Designing a nanobody against a bacterial DUF2190 family protein

Our target is a bacterial DUF2190 family protein: MGRQIGEQLAGRSILRLPVAKGTKLVDGDIVALNAEGYAVQASKAADLVAAGAAQEHADNTAGENGDCYVRVQRGVFVLKNEGDIKETDLLKPCYFAGPDSVTLTADGSSVAGKVFAVEGDVVAVDMF

Our starting nanobody, numbered sequentially along its chain, is: EVQLVESGGGLVQAGGSLRLSCVASGINIDKHILAWYRQPPGNERDWVATIAGKLILYADSVKGRFTVSRDNAKNTLYLQMNSLEPEDTATYYCWDQDSKIWGQGTLVTVSS

Predicted complex (target, then binder):
């Protein structure tokens, strides 16, 4: 029953992204690019471009935009379900509801990825 | 304090099996998103598998050979590795997504 519904495609793409000023990223954080093209932690905010998961800590809290970089893995990631994503929503876009959660509601947010699998309180989100 | 402690690694011949354990403290693994990762010598860390409730996802390279399970009474995550290949040689880590805590790792070496 808990069988994976899809396959991970070419899932080893790692990006080296410049980090936004004032930003601290922790290994495993979901990362997005802001409107200026700098990495930030994912959140419910407009104009983000989902990138993937941070592969290391990166601390730019005292720096300017791009003063450090973070390695980010593209792939499929499990995030928390706000409760509105159903199995019938497979392959639909979903949107950030917080740094580790997703919803179908686009208002005030950005695309996190596509729904890859749904299991109650969690969603596998395709961020390739 | 969240702690994850892996064990069960070692040297095994190709075609063999190993079962890794990750004992958790400070969290209830039944309620958390947990994963296995591995880092081959000199290479980037690779995702192996994720378990979240009844959802279990595997990397293509291990699908059909590796099985993740939990024992909630022992608060322990397992990785059963069968049909091991030299390419499976790596340090294996368990990771708790909710707390962002990594275990210290256990080395698996698969000889040909």
């Amino acid at each position: 029953m808990g069988r994976q519904i899809g396959e991970q495609l070419a899932g080893r793409s790692i990006l080296r992204l410049p980090v936004a000023k004032g930003t601290k990223l922790v290994d495993g954080d979901i990362v997005a690019l802001n409107a200026e093209g700098y990495a930030v932690q994912a959140s419910k905010a407009a104009d983000l471009v989902a990138a993937g998961a941070a592969q290391e800590h990166a601390d730019n809290t005292a720096g300017e935009n791009g003063d450090c970089y973070v390695r980010v893995q593209r792939g499929v990631f499990v995030l928390k379900n706000e409760g509105d994503i159903k199995e019938t929503d497979l392959l639909k876009p979903c949107y950030f509801a917080g740094p580790d959660s997703v919803t179908l509601t686009a208002d005030g947010s950005s695309v996190a990825g596509k729904v890859f699998a749904v299991e109650g309180d969690v969603v596998a989100v395709d961020m390739f | 304090e969240v702690q994850l402690v892996e064990s069960g690694g070692g040297l095994v011949q190709a075609g063999g099996s190993l079962r890794l354990s990750c004992v958790a403290s400070g969290i209830n693994i039944d309620k958390h998103i947990l994963a296995w990762y591995r880092q081959p010598p000199g290479n980037e860390r690779d995702w192996v598998a994720t378990i979240a409730g009844k959802l279990i996802l595997y990397a293509d390279s291990v699908k059909g050979r590796f099985t993740v399970s939990r024992d909630n009474a022992k608060n322990t995550l397992y990785l059963q590795m069968n049909s091991l290949e030299p390419e499976d040689t790596a340090t294996y880590y368990c990771w708790d997504q909710d707390s962002k805590i990594w275990g210290q790792g256990t080395l698996v070496t698969v000889s040909s």

All the structures and effects we discuss are computed rather than measured, and come from scoring the binding interface of predicted complexes.

We begin with p.Asp98Phe in the binder's CDR3, and predicted affinity is far lower than for the starting design. Asp98 forms a salt bridge with the target's Lys80. Phenylalanine brings a bulky ring and no charge to answer that lysine, and the variant cannot be placed on the target with confidence. We can infer that the charge pair matters, and the starting design remains the current lead.

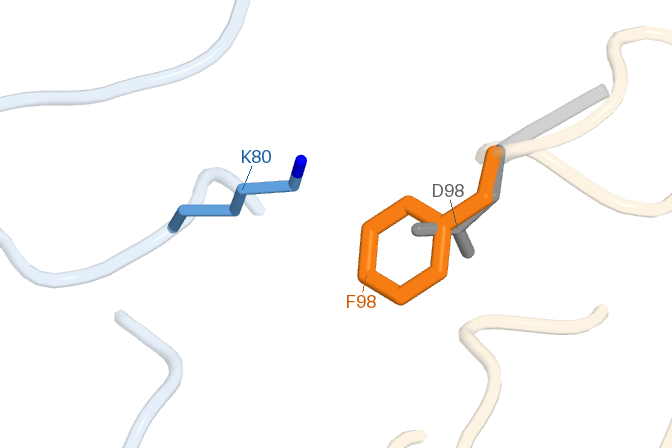
The change p.Asp98Phe beside target Lys80, with the old side chain in gray, the new one in orange and target residues in blue. Only one of the repeated predictions is pictured each time, with dashes for its possible hydrogen bonds; the text goes by what most predictions agree on, which may be fewer bonds.

Next come p.Ile33Leu in CDR1 and p.Thr50His and p.Leu57Phe in CDR2. Computed binding goes down sharply. In the current lead, Ile33 rests against the target's Val78 and Val122, Thr50 meets Val78, and Leu57 just grazes Val78 and Ala124. Two new rings might crowd this patch of small hydrophobic side chains, but we have no reliable model of the complex and cannot single out a change.

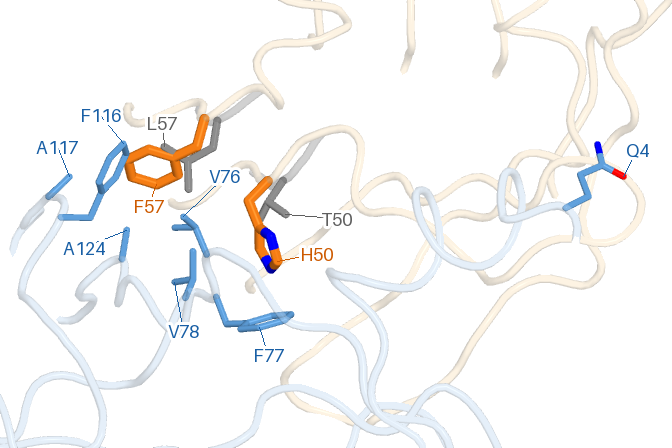
The changes p.Leu57Phe and p.Thr50His, with target residues including Val78, Ala117 and Ala124.

Now we try p.Leu55Phe, p.Tyr58Asp and p.Ala59Arg, all in CDR2, and get a much poorer predicted binder. Of the three original residues, only Leu55 makes steady contact, lying against the target's Val78, Glu119 and Val122. A rigid ring may fit badly there, or the new charges may disturb the nanobody itself. The predicted arrangement is too uncertain to tell us which.

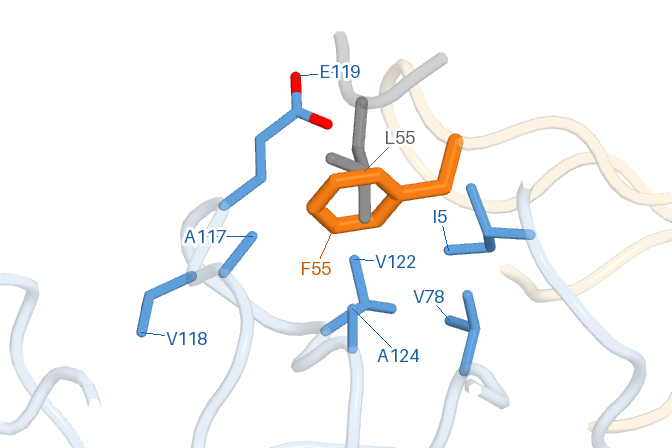
The change p.Leu55Phe, with target residues including Val78, Glu119 and Val122.

Staying in CDR2, we combine p.Gly53Lys, p.Leu55Asn and p.Leu57Met. This design is superior by the score and becomes the current lead. The nanobody shifts on the target. Where Leu57 made only glancing contact, Met57 spreads over the target's Val78, Ala117, Glu119, Val122 and Ala124, a surface that plausibly suits its long, flexible, nonpolar side chain. Asn55 keeps only the contact with Glu119, and Lys53 brushes the target's Asp121.

Elsewhere in the binder, Trp47 now meets Val78 and Trp102 gains a hydrogen bond to the backbone of target Asp27, while Ile33 leaves the two valines and Lys54 leaves Glu119. Methionine is a tempting explanation, but the three changes share the credit.

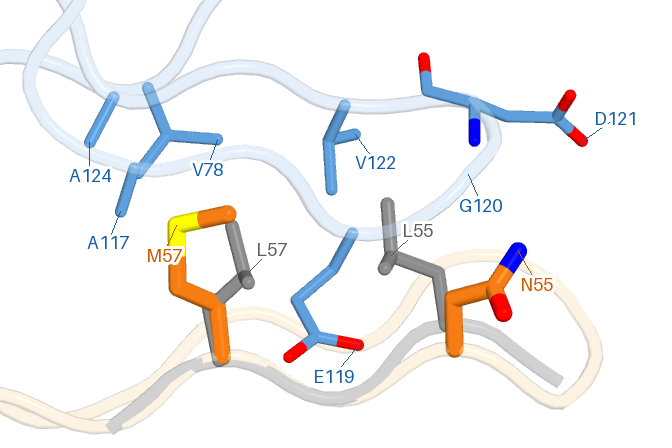
The changes p.Leu57Met and p.Leu55Asn near target Val78, Glu119, Val122 and Ala124, with the old binder laid onto the new pose.

With p.Lys100Arg alone, in CDR3, predicted affinity is higher, and we carry the change forward. Like the lysine, Arg100 lies against the target's Val26 and forms a salt bridge with its Asp29, though the contact with Gly28 goes. Nearby, the binder's Gln97 trades a hydrogen bond to the backbone of target Val78 for one to the target's Asp100. Arginine's broad guanidinium group may pair better with the carboxylate, or the benefit may come through Gln97.

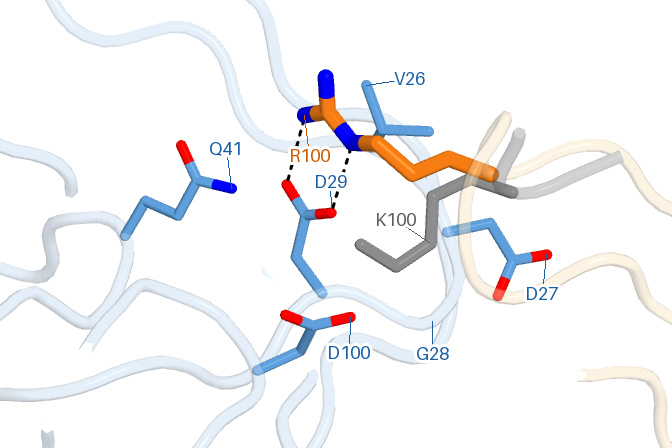
The change p.Lys100Arg, with target residues including Val26, Gly28, Asp29 and Asp100.

We return to CDR2 for p.Thr50Tyr, p.Lys53Ser and p.Met57Trp, a design expected to be a much weaker binder than the current lead. Tyr50 still touches the target's Val78, and Ser53 and Asn55 gain hydrogen bonds to its Asp121 and Glu119, respectively. But Trp57 misses Ala117 and Ala124, which methionine reached. The binder's Trp47 also loses Val78, and Gln97 loses its bond to target Asp100. Large rings probably fit this surface less closely, and the new hydrogen bonds do not compensate.

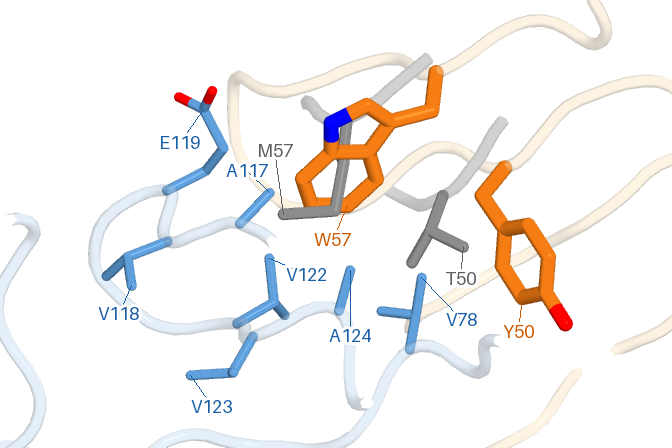
The changes p.Met57Trp and p.Thr50Tyr, with target residues including Val78, Ala117, Val122 and Ala124.

Take p.Ile33Val, p.Ala52Pro and p.Arg100Trp, one in each CDR. Here computed binding goes down a long way. In the current lead, these positions touch the target's Lys80, its Val122, and its Val26 and Asp29, respectively. Valine shortens the first side chain, proline constrains the CDR2 backbone, and tryptophan cannot form the salt bridge. Any of these could contribute, and no dependable binding mode emerges.

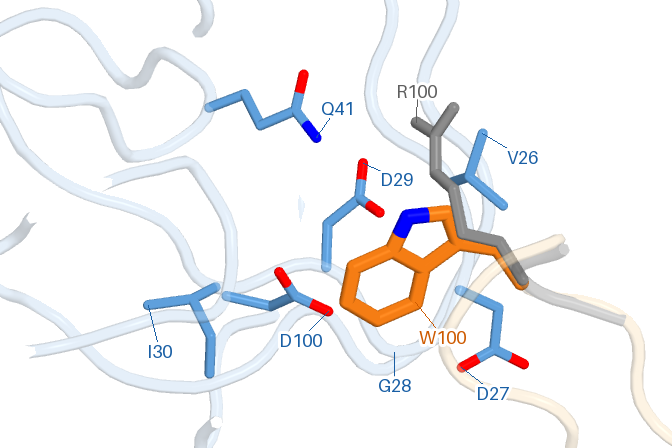
The change p.Arg100Trp near target Val26 and Asp29, with the variant laid onto the earlier design's pose.

Our next design has p.Asp30Gly in CDR1, with p.Thr50Val and p.Ala59Ser in CDR2. It is a better predicted binder, so it takes over as the current lead. Positions 30 and 59 make no steady target contact before or after. Val50 sits against the target's Val78 as threonine did, but a methyl group replaces the hydroxyl, which should suit a hydrophobic neighbor.

Around it, the binder's Glu44 gains contact with target Gln73, Trp47 hydrogen bonds to the backbone of target Val76, and the Asn55 backbone bonds to target Asp121. That suggests a better seated interface, although we cannot assign it to any one change.

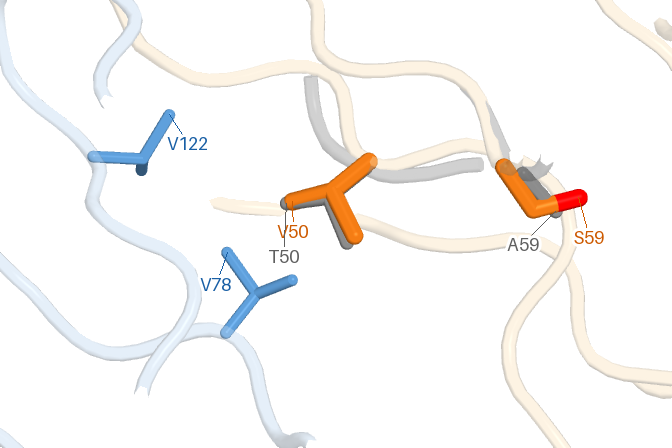
The changes p.Thr50Val and p.Ala59Ser, with target Val78 and Val122.

From here we make p.Lys53Tyr and p.Asn55Tyr in CDR2, plus p.Trp95Leu in CDR3. The result is far inferior by the score, with no trustworthy placement. In the current lead, Lys53 and Asn55 both hydrogen bond to the target's Asp121, Asn55 nestles against the turn from Glu119 to Asp121, and Trp95 covers target Gly28. Tyrosines may be too large for that turn, while leucine offers the glycine less surface.

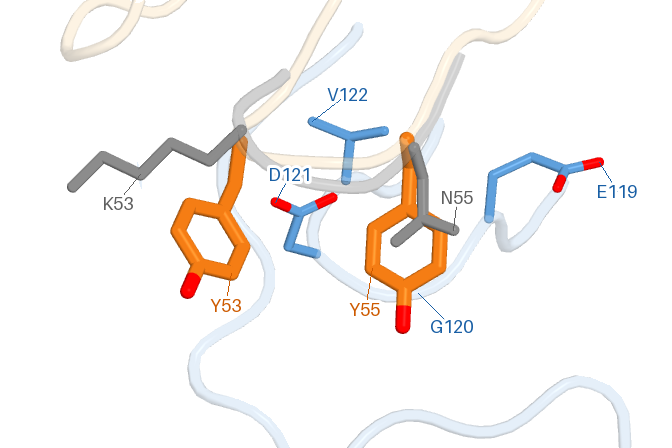
The changes p.Asn55Tyr and p.Lys53Tyr near target Glu119, Gly120 and Asp121, with the variant laid onto the earlier design's pose.

What about p.Ile56Asp in CDR2 with p.Trp95Tyr and p.Arg100Asp in CDR3? Predicted affinity is much lower. Ile56 only skims the target's Glu119, Trp95 lies over its Gly28, and Arg100 pairs with its Asp29. We have shrunk the ring and put two negative charges where acidic target residues were close by. Repulsion is a reasonable guess, though the complex is too uncertain to show it.

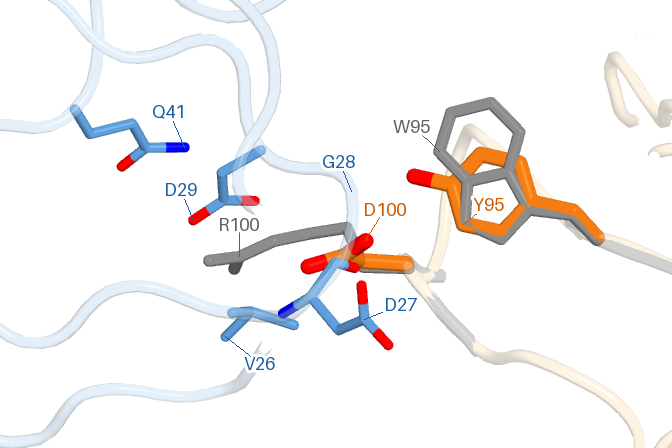
The changes p.Arg100Asp and p.Trp95Tyr near target Gly28 and Asp29, with the variant laid onto the earlier design's pose.

Another design combines p.Ala52Pro, p.Trp95Tyr and p.Arg100Gly, and we expect a far weaker binder. Glycine has no side chain to replace arginine's contacts with target Val26 and Asp29. Meanwhile, the residues facing target Val122 and Gly28 both change shape. Again the nanobody finds no convincing position. Since the proline and tyrosine are never tested alone, their separate effects stay unknown.

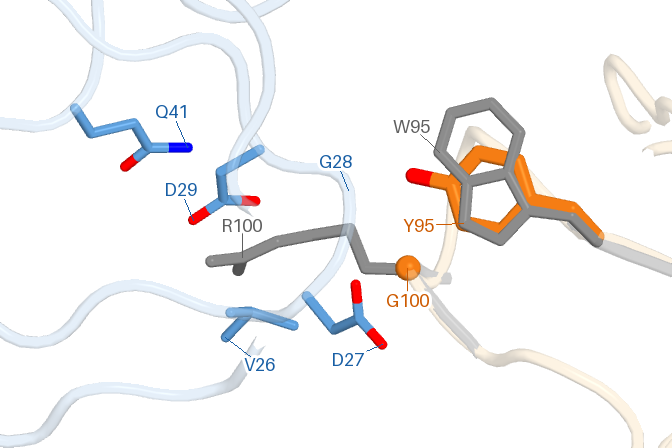
The changes p.Arg100Gly and p.Trp95Tyr near target Val26, Gly28 and Asp29, with the variant laid onto the earlier design's pose.

Now consider p.Gln97Ser by itself, in CDR3. Computed binding goes down steeply. Gln97 hydrogen bonds to the target's Asp100, whereas Ser97 makes only faint contact with target Val78, and the nanobody adopts a different pose. Both side chains are polar, so the likely lesson is reach: serine seems too short to stand in for glutamine.

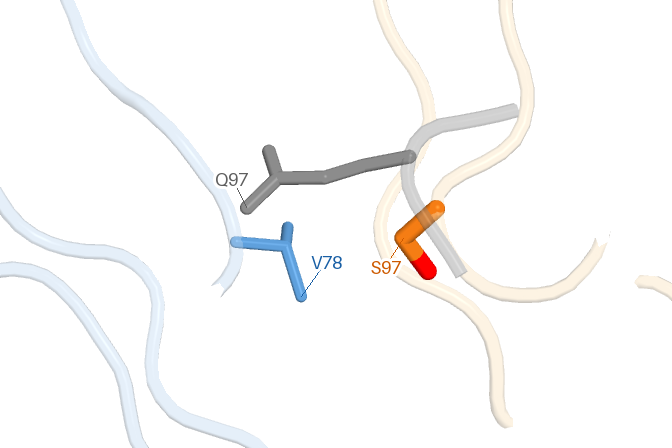
The change p.Gln97Ser near target Val78, with the old binder laid onto the new pose.

In CDR2 we then make p.Val50Thr, p.Asn55Leu and p.Met57Leu, and the design is a much poorer predicted binder. These restore three starting residues, and the pose shifts. Thr50 still meets the target's Val78, but Leu55 touches only Glu119 and loses the hydrogen bonds to Asp121. Met57 reached Val78 and both strands flanking the target's turn, from Ala117 to Ala124; Leu57 meets just Phe116 and Ala124.

The binder's Trp47 also loses its hold on Val76 and Val78, and new contacts from Ile33, Glu44 and Arg45 do not make up the difference. This supports Val50, Asn55 and Met57 as a group.

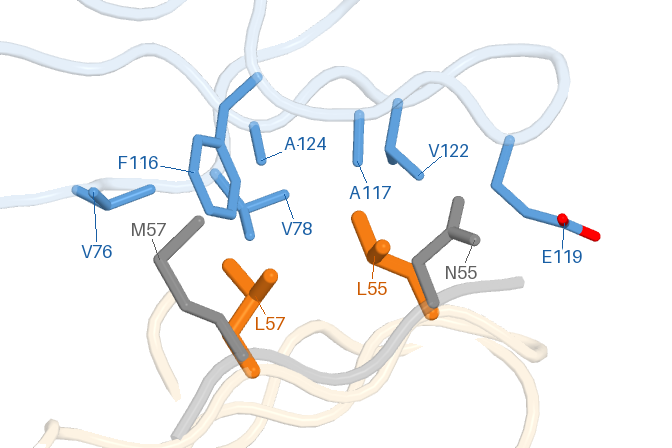
The changes p.Met57Leu and p.Asn55Leu near target Val78, Phe116, Glu119 and Ala124, with the old binder laid onto the new pose.

With the single change p.Trp95Asp, predicted affinity is far lower, and no credible complex is found. Glycine leaves the target's backbone exposed at Gly28, a natural resting place for the flat ring of Trp95. Aspartate removes that cover and brings negative charge near the target's Asp27 and Asp29. Either could explain the loss.

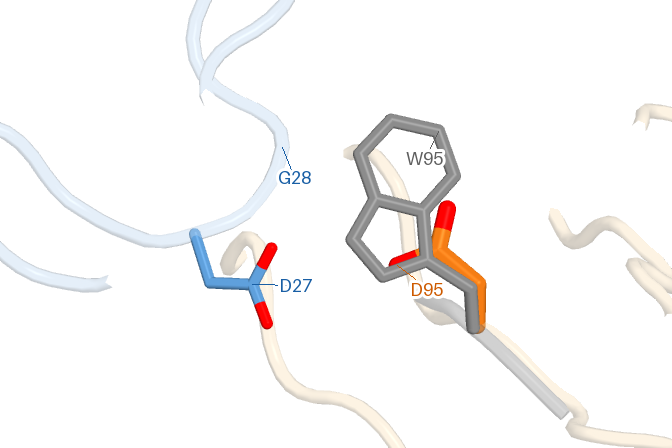
The change p.Trp95Asp near target Asp27 and Gly28, with the variant laid onto the earlier design's pose.

Next we put together p.Asn55His, p.Gln97His and p.Arg100Ile, which prove greatly inferior by the score. This alters three polar contact points at once, facing the target's Asp121, Asp100 and Asp29, respectively. Histidine can hydrogen bond, but with a different geometry from an amide, and isoleucine has no charge. Without a reliable structure, we cannot say which matters most.

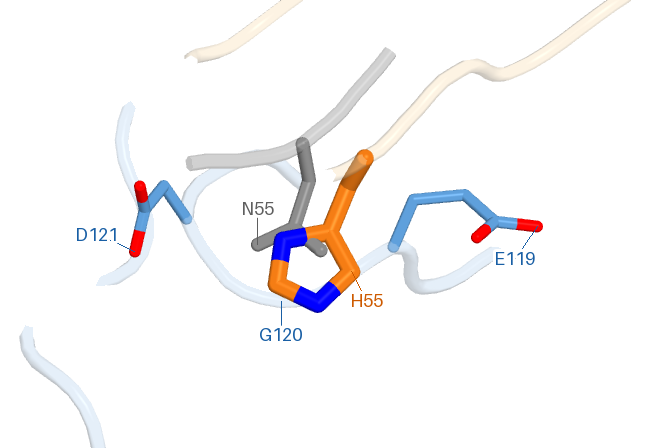
The change p.Asn55His, with target Glu119, Gly120 and Asp121.

We also try p.Ala52Met, p.Ile56Val and p.Arg100Asn, and computed binding goes down heavily. The nanobody takes a different pose. Met52 extends alanine's contact with target Val122 to Val78, Glu119 and Ala124, while Val56 loses isoleucine's light touch on Glu119. Asn100 hydrogen bonds to target Asp27 and rests on Gly28, but the salt bridge with Asp29 is gone. Wider contact at one position evidently does not guarantee a better design.

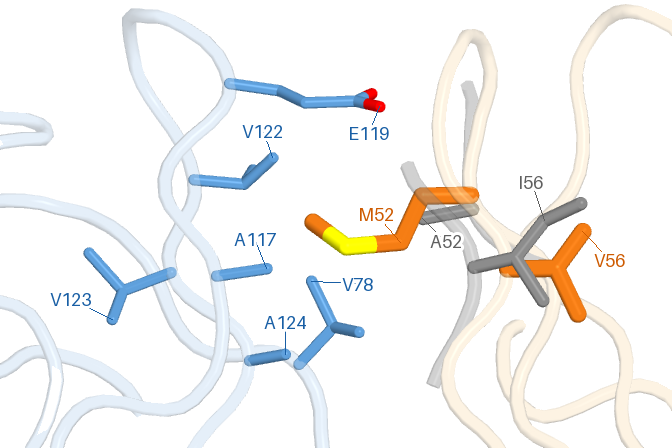
The changes p.Ala52Met and p.Ile56Val near target Val78, Glu119, Val122 and Ala124, with the old binder laid onto the new pose.

Our best design therefore carries p.Asp30Gly, p.Thr50Val, p.Gly53Lys, p.Leu55Asn, p.Leu57Met, p.Ala59Ser and p.Lys100Arg. Its interface is modelled with confidence, and its predicted affinity is far higher than at the start.

Here is its sequence: EVQLVESGGGLVQAGGSLRLSCVASGINIGKHILAWYRQPPGNERDWVAVIAKKNIMYSDSVKGRFTVSRDNAKNTLYLQMNSLEPEDTATYYCWDQDSRIWGQGTLVTVSS

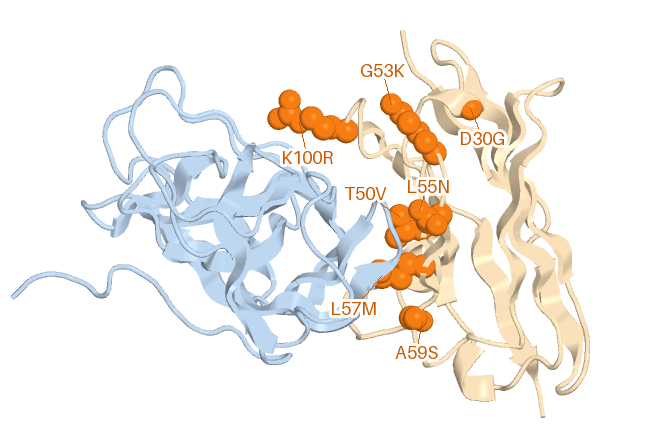
The whole final complex, with the target in pale blue, the binder in pale orange and side chains that differ from the start as orange spheres.

So what does this target want? Over its Val78, Val122 and Ala124, the predictions favor small or flexible nonpolar side chains: the binder's Val50, Ala52 and Met57, supported by framework Trp47. At the target's turn around Asp121, they favor compact, polar Asn55 and backbone hydrogen bonds from CDR2. These preferences come from combined changes, so they are less certain individually.

Single changes give firmer evidence in CDR3. There the predictions favor a broad ring, Trp95, over target Gly28; a long polar side chain, Gln97, reaching target Asp100; an acid, Asp98, opposite target Lys80; and a base at position 100, preferably arginine, opposite target Asp29. Framework Arg45 and Trp102 complete this side by holding target Asp27. The predictions argue against adding rings to the contact face of CDR2, shortening Gln97, giving up either CDR3 salt bridge, or placing negative charge near the target's Asp27 and Asp29.